Interviewer: The target is a MarR family winged helix-turn-helix transcriptional regulator from Paenibacillus.

Target sequence: MKLSLTFNPQQLIQRYMSAQSTVMKQLFQQLDQSTPNMMTPEQFQTICIIYDHGTCTPTCLADTLMVGKSSVTAIVSRLAGRGLVERTRDDSDRRQVYLSLTETGQETYQQMSAKVQAIVSSYLTYFQEEEIESFISKFERLAKLMVEGSDTR

Starting binder: SEEQRALMQEYQAYYFEHQARVFRLRSGGVGEEERRRLEREIAALEREKDALVDQMEEAERRERQ

Predicted structure:
Amino acid sequence: MKLSLTFNPQQLIQRYMSAQSTVMKQLFQQLDQSTPNMMTPEQFQTICIIYDHGTCTPTCLADTLMVGKSSVTAIVSRLAGRGLVERTRDDSDRRQVYLSLTETGQETYQQMSAKVQAIVSSYLTYFQEEEIESFISKFERLAKLMVEGSDTR
Amino acid sequence: SEEQRALMQEYQAYYFEHQARVFRLRSGGVGEEERRRLEREIAALEREKDALVDQMEEAERRERQ
């Protein structure tokens, strides 16, 4: 019975979370070792989030980064002071602010993304292309099933 | 630089300590006393991370001169 390793849902979730955390920790550490890195994980993640959405709100950042509002304000202020992020007020609600990347911010994203890609690519050599494709395809299928499941009532 | 790298490594240690406490808080089963303690620790870690960012920015300015 204990030889069946794949069917304990609680243990499976824990294994996924542990592996994901390890991958992220190693990625940040290896990125830092390659060159002096002037960006914290949250600063880089913020740029990534804004790039992916085109625009983002401070509330979206707080939820995604899992940090408090004061930390979001500090992160955004520092990125804006570095000319990477700009603020635009919502015409319908003056307290609502939208965040977007400047041209320099987009260039910074591309440079950091290229470094991340180089690191990840070095580890992809340990896998067959079919294995990588299979993993990604199965994970994408799981995501689709979960979305469809939440929509069917 | 070596100073910036050391500060970033210290920052990353606080980053993961912060993430662990946020995860514990959001995973459920946390009593009121533990919740309040975690919230205080999270706030303290956020302040320490902000202070380290200030130090890294200051080090960067010195090295550009």

Designer: All structures and binding outcomes here are predictions from modeled complexes, not measurements.

Interviewer: Is binding tighter or looser after p.Met56Phe/p.Glu60Lys in the binder?

Designer: Looser, by prediction. On the binder's second helix, Phe56 rests against target Met38, where methionine only grazed target Thr40. But Lys60 puts a positive charge near target Arg82, and repulsion may outweigh the added packing. The starting design remains the reference.

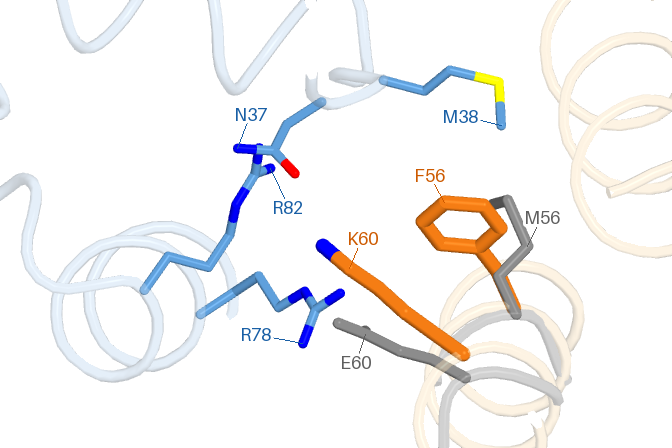
The p.Met56Phe/p.Glu60Lys sites near target Met38 and Arg82, with old side chains gray, new ones orange and target residues blue. In every panel, a dashed line is a polar contact in that particular model; some don't hold up in repeat predictions, and the text doesn't count them.

Interviewer: True or false: p.Val22Leu/p.Glu57Phe strengthens binding.

Designer: False; predicted binding weakens. On the first helix, Leu22 meets target Met66 just as valine did. Phe57 lies against target Arg78, which glutamate only brushed, but gives up a complementary charge. Either substitution could be responsible.

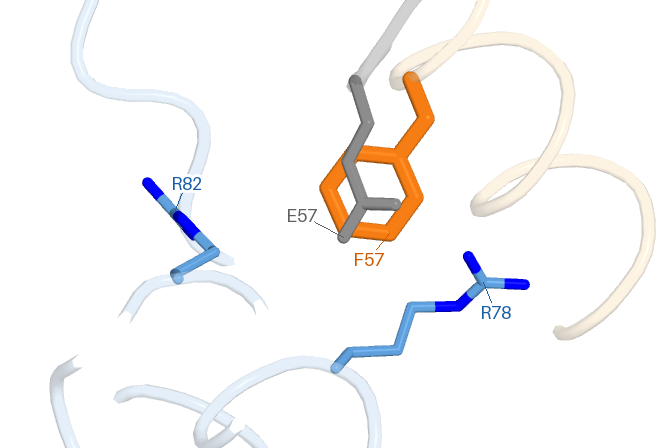
The p.Glu57Phe site with target Arg78 and Arg82.

Interviewer: Suppose p.Gln12Ala were present. Would this be a poorer binder?

Designer: Yes, a poorer one in the model, though the variant's placement is uncertain. Binder Gln12 lightly touches target Phe28, Gln29, Asp32 and Pro41. Those contacts may matter together, but without a reliable pose that is tentative.

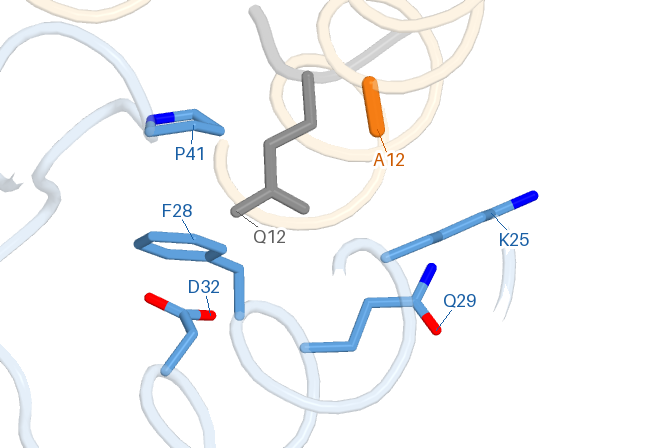
The p.Gln12Ala site with target Phe28, Gln29, Asp32 and Pro41.

Interviewer: Tighter or looser after p.Val53Ala?

Designer: Tighter, the prediction says. Alanine keeps valine's contact with target Arg78, and binder Glu57 now settles against that arginine too. The smaller side chain probably leaves room for a closer fit. This variant becomes the reference.

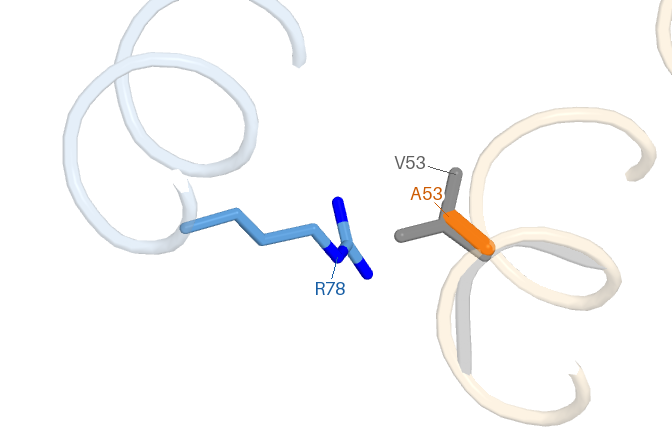
The p.Val53Ala site with target Arg78.

Interviewer: True or false: p.Gln4Leu improves binding.

Designer: False; computed binding is essentially unchanged. Near the start of the first helix, both side chains only skim target Met38, so the extra hydrophobicity seems to find little use. The reference keeps glutamine.

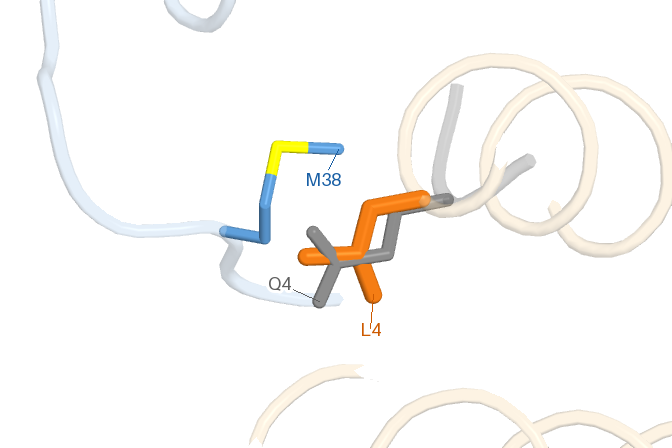
The p.Gln4Leu site with target Met38.

Interviewer: Would p.Ala20Thr/p.Asp50Glu make a poorer binder?

Designer: No, it is predicted to be about as good, so the reference stands. Binder position 20 has no lasting target contact either way. Glu50 loses aspartate's backbone-mediated hydrogen bond with target Arg78 and only grazes that residue and Ala74. Binder Phe23 gains contact with target Met66, perhaps compensating.

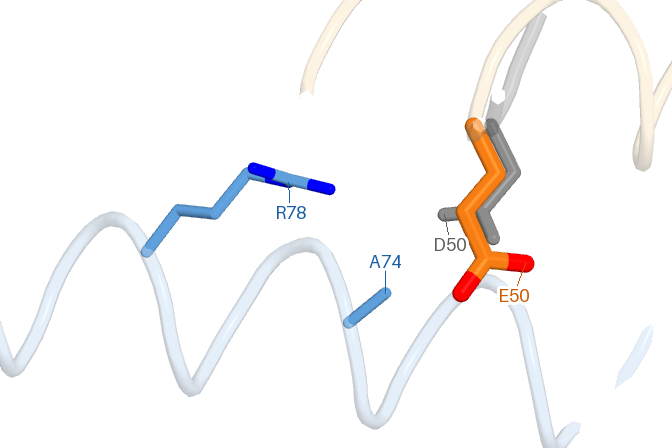
The p.Asp50Glu site with target Ala74 and Arg78.

Interviewer: Tighter or looser with p.Tyr14Lys/p.Gln19Arg?

Designer: Tighter in the model. Binder Gln19 hardly reached target Leu65 and Met66, whereas the longer arginine hydrogen-bonds to the Leu65 backbone and lies along Met66. The gain comes despite binder Gln12 losing a hydrogen bond to target Asp32. Position 14 makes no stable contact before or after, so Arg19 is the likelier cause, though it isn't isolated. Both enter the reference.

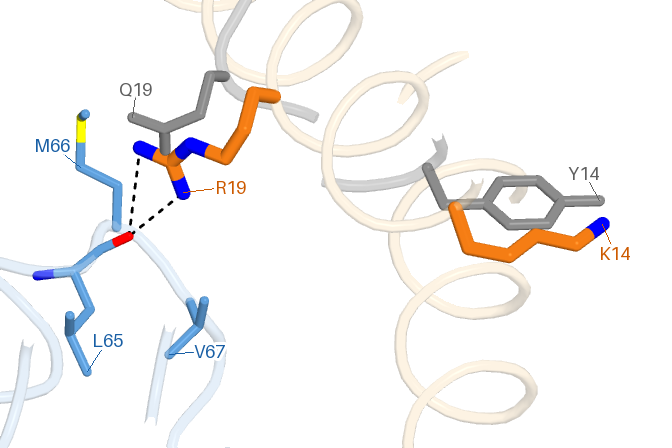
The p.Tyr14Lys/p.Gln19Arg variant around target Leu65, Met66 and Val67.

Interviewer: True or false: p.Arg19Lys/p.Ala53Ser strengthens binding.

Designer: False; binding is expected to weaken. Lys19 keeps the bond to target Leu65 but loses the Met66 packing, which may need arginine's broad, flat tip. Ser53 stays against target Arg78 and adds a hydrogen bond to it, yet the pair is still dropped.

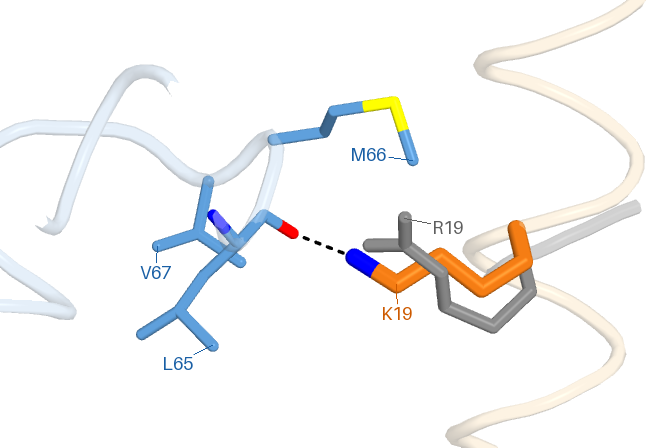
The p.Arg19Lys site with target Leu65, Met66 and Val67.

Interviewer: Suppose the binder carried p.Tyr11Leu/p.Glu57Asp. Would it be poorer?

Designer: Yes, far poorer by prediction. Binder Tyr11 covers target Thr40, Pro41 and Glu42 and hydrogen-bonds to Glu42; leucine, shorter and without a hydroxyl, retains only Thr40. Asp57 preserves glutamate's salt bridge with target Arg78 but not its packing. Binder Phe16 also leaves target Phe28. Both shortened side chains may contribute.

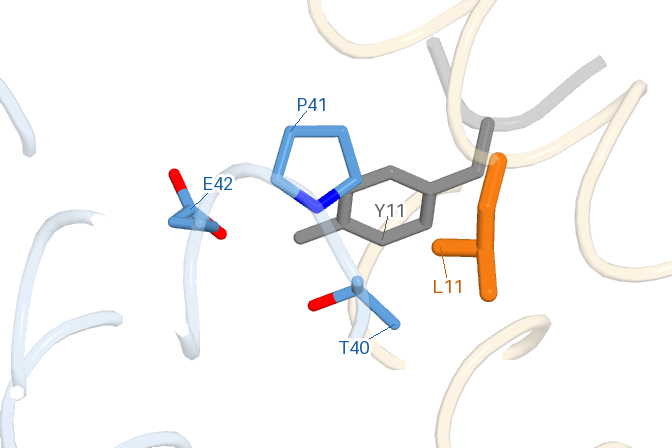
The p.Tyr11Leu site with target Thr40, Pro41 and Glu42.

Interviewer: Tighter or looser after p.Phe23Val/p.Asp50Trp?

Designer: Much looser, as modeled. Val23 loses phenylalanine's contact with target Met17. Trp50 presses against target Ser71 and Ala74 and keeps the backbone-mediated bond with Arg78, but forfeits the salt bridge. Binder Glu46 loses its bond to target Gly68, and binder Glu57 its packing against Arg78, suggesting that the bulky ring disturbs the second helix.

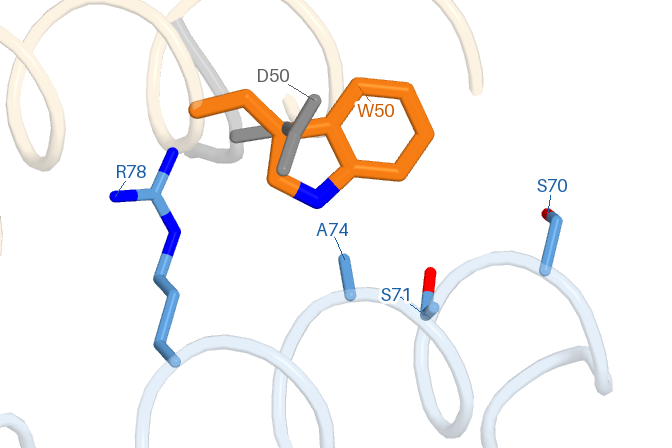
The p.Asp50Trp site with target Ser71, Ala74 and Arg78.

Interviewer: True or false: p.Glu46Lys/p.Glu57Leu improves binding.

Designer: False; predicted binding is far weaker. Binder Glu46 nestles against target Val67 and hydrogen-bonds to Ser71 and the Gly68 backbone. Lysine cannot accept such bonds and merely brushes Ser71. Leu57 trades its salt bridge for packing across target Arg78, Gly81 and Arg82. Binder Glu60 gains a salt bridge to Arg82, but binder Gln12, Phe16 and Arg19 all lose contacts.

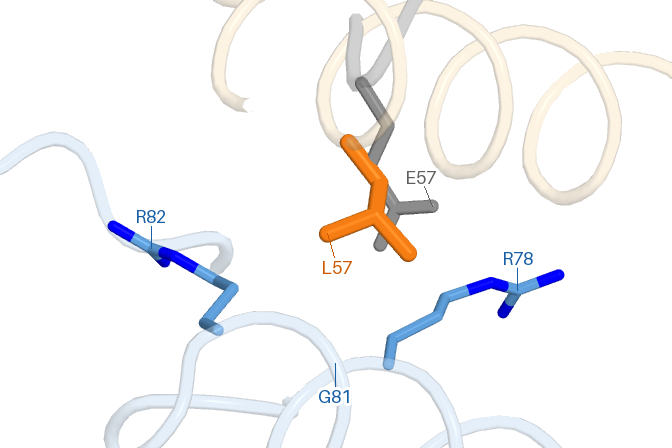
The p.Glu57Leu site with target Arg78, Gly81 and Arg82.

Interviewer: Would p.Phe23Glu make a poorer binder?

Designer: No, about as good in the prediction, so phenylalanine stays. Glutamate gives up most of the contact with target Met17, while binder Gln12 gains packing against target Phe28. The Met17 contact appears dispensable, which points toward Trp50 as the trouble in the earlier pairing with Val23.

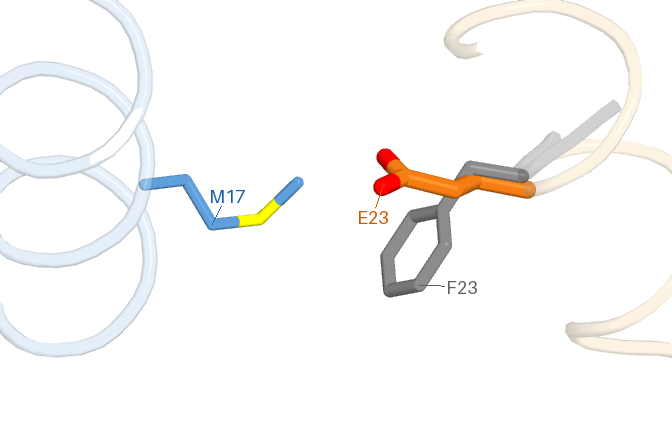
The p.Phe23Glu site with target Met17.

Interviewer: Tighter or looser with p.Phe23Gln/p.Asp54Tyr?

Designer: Neither, really, in the model. Gln23 scarcely reaches target Met17, and Tyr54 replaces a salt bridge with a glancing touch on target Arg78. Other binder residues around that arginine may be enough to hold it. The reference is unchanged.

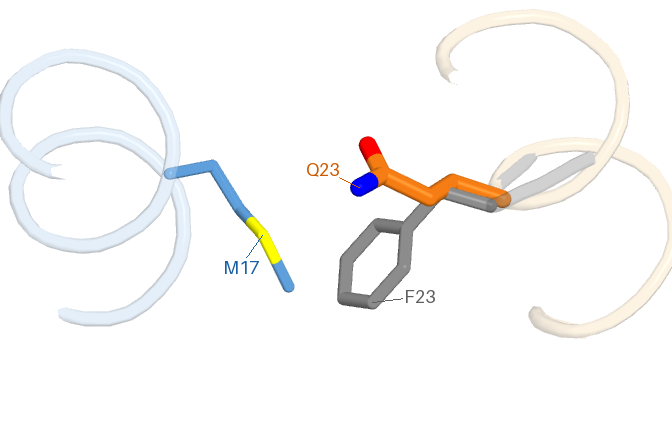
The p.Phe23Gln site with target Met17.

Interviewer: True or false: p.Gln4Leu/p.Asp50Asn strengthens binding.

Designer: True, predicted binding improves. Leu4 still only skims target Met38. Asn50 keeps the backbone-mediated bond with target Arg78 and exchanges the salt bridge for a hydrogen bond, while binder Gln12 regains its bond to target Asp32. Leu4 made no difference alone on an earlier reference, so Asn50 probably matters more, though the contacts don't show why a neutral amide would beat a charge. Both are carried forward.

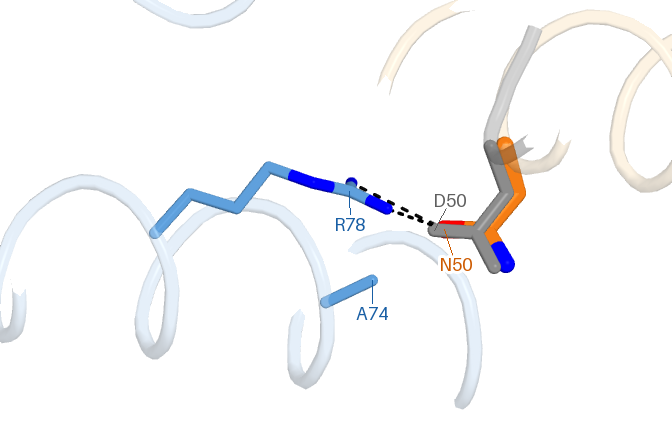
The p.Asp50Asn site with target Ala74 and Arg78.

Interviewer: Suppose p.Glu46Tyr were present. Would the binder be poorer?

Designer: Yes, far poorer, the model says. Tyrosine leans on target Ser71 but loses glutamate's hydrogen bonds and its contact with Val67. Binder Val22 also leaves target Met66, and binder Asn50 loses a bond to target Arg78. As the lysine variant hinted, this site seems to need glutamate's hydrogen-bond acceptors.

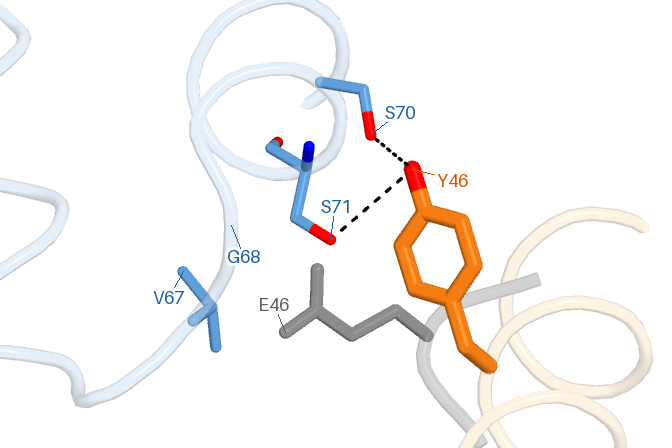
The p.Glu46Tyr site with target Val67, Gly68 and Ser71.

Interviewer: Tighter or looser after p.Tyr15Trp/p.Arg19Met?

Designer: Looser, by prediction. Trp15 keeps contact with target Pro41 and Glu42 and extends to Met24 and Phe28, but lacks tyrosine's hydrogen bond to Gln45. Met19 abandons target Leu65 and Met66, only grazing Ser21. Binder Tyr11 and Phe16 lose some packing too. The larger ring apparently cannot repay these losses.

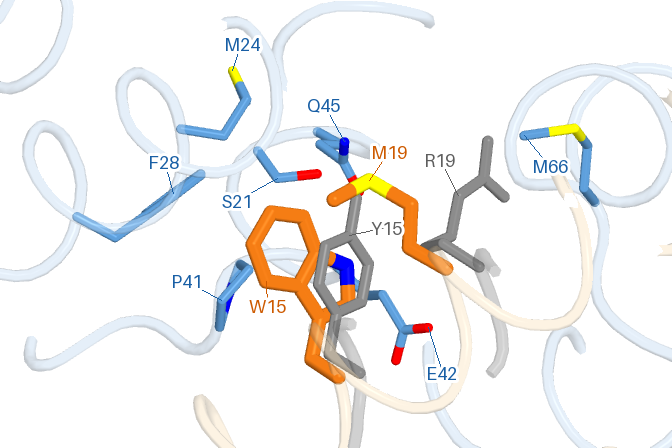
The p.Tyr15Trp/p.Arg19Met sites with target Ser21, Met24, Phe28, Pro41, Glu42, Gln45 and Met66.

Interviewer: True or false: p.Ala53Gln improves binding.

Designer: False; computed binding is far weaker. Glutamine still contacts target Arg78, and binder Arg19 gains a bond to the target's Met66 backbone. However, binder Val22 loses Met66, and binder Glu46 loses target Val67 and Gly68. Given that alanine also beat valine, extra bulk here probably shifts the binder out of place.

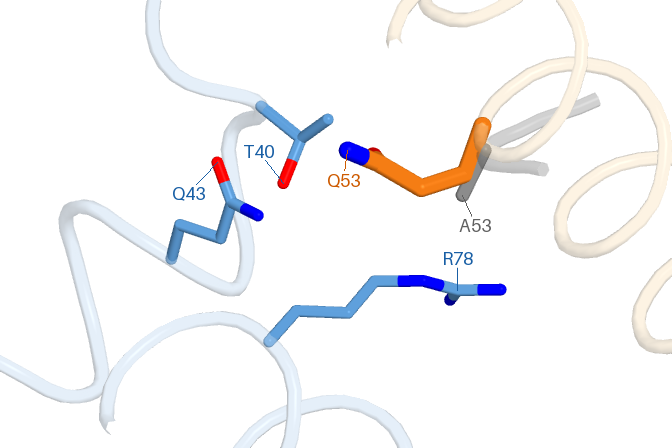
The p.Ala53Gln site with target Thr40, Gln43 and Arg78.

Interviewer: Would p.Lys49Asn make a poorer binder?

Designer: Yes, it is predicted to. Lys49, on the binder's second helix, forms a salt bridge with target Glu42. Asparagine is shorter and uncharged and finds no lasting partner, which likely explains the drop. Lysine stays.

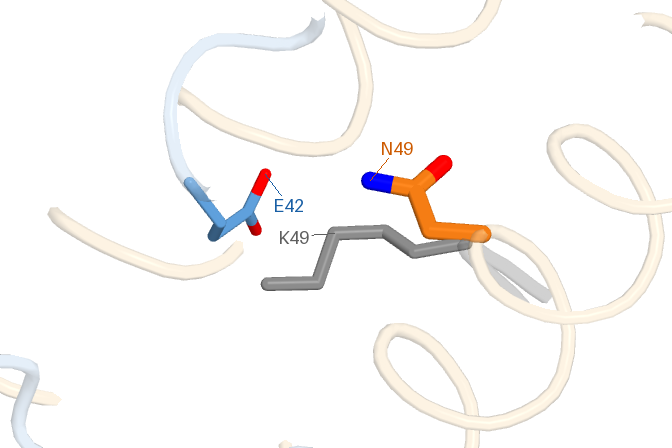
The p.Lys49Asn site with target Glu42.

Interviewer: Tighter or looser with p.Arg5Gln?

Designer: Neither, as modeled. Both side chains only brush target Met38, so this binder position seems peripheral. The reference keeps arginine.

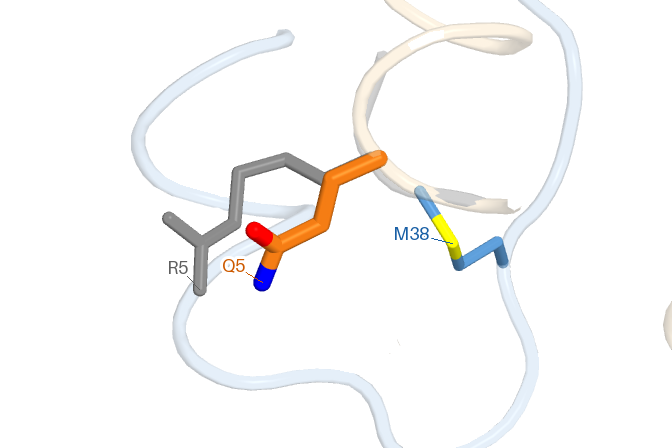
The p.Arg5Gln site with target Met38.

Interviewer: Which design comes out best overall?

Designer: The one carrying p.Gln4Leu/p.Tyr14Lys/p.Gln19Arg/p.Asp50Asn/p.Val53Ala. It is predicted to bind far better than the starting design, and its interface is modeled with confidence.

Final binder: SEELRALMQEYQAKYFEHRARVFRLRSGGVGEEERRRLEREIAALEREKNALADQMEEAERRERQ

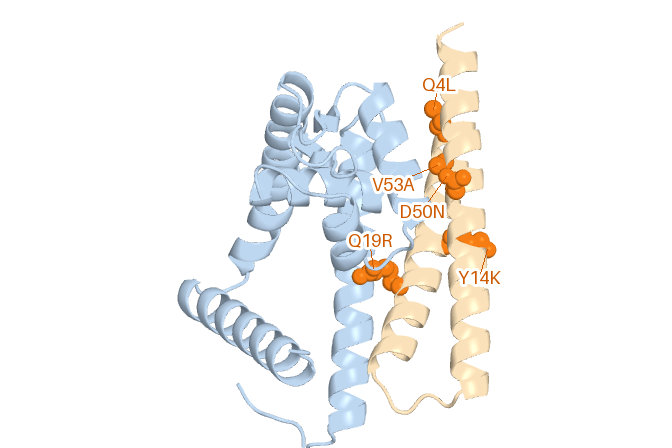
The final complex, with the target pale blue, the binder pale orange and side chains that differ from the start as orange spheres.

Interviewer: What does this target want from a binder?

Designer: On the binder's first helix, the predictions favor tyrosines at 11 and 15, whose rings cover target Pro41 and Glu42 while their hydroxyls reach Glu42 and Gln45. They also favor Gln12 near target Asp32, and Arg19 for both the target's Leu65 backbone and Met66. Binder Met8, Phe16, Val22 and Arg26 supply further packing, though none is varied alone.

On the second helix, they favor Glu46 beside target Gly68 and Ser71, and Lys49 opposite target Glu42. Around target Arg78, they favor a compact polar Asn50, a small Ala53 and Glu57, whose variants always come paired with another substitution. Binder positions 4, 5, 23 and perhaps 54 look tolerant.

The predictions argue against bulk at 53 and probably 50, against positive charge near target Arg82, and against trading the hydrogen bonds at 11, 15, 19 or 46 for hydrophobic surface.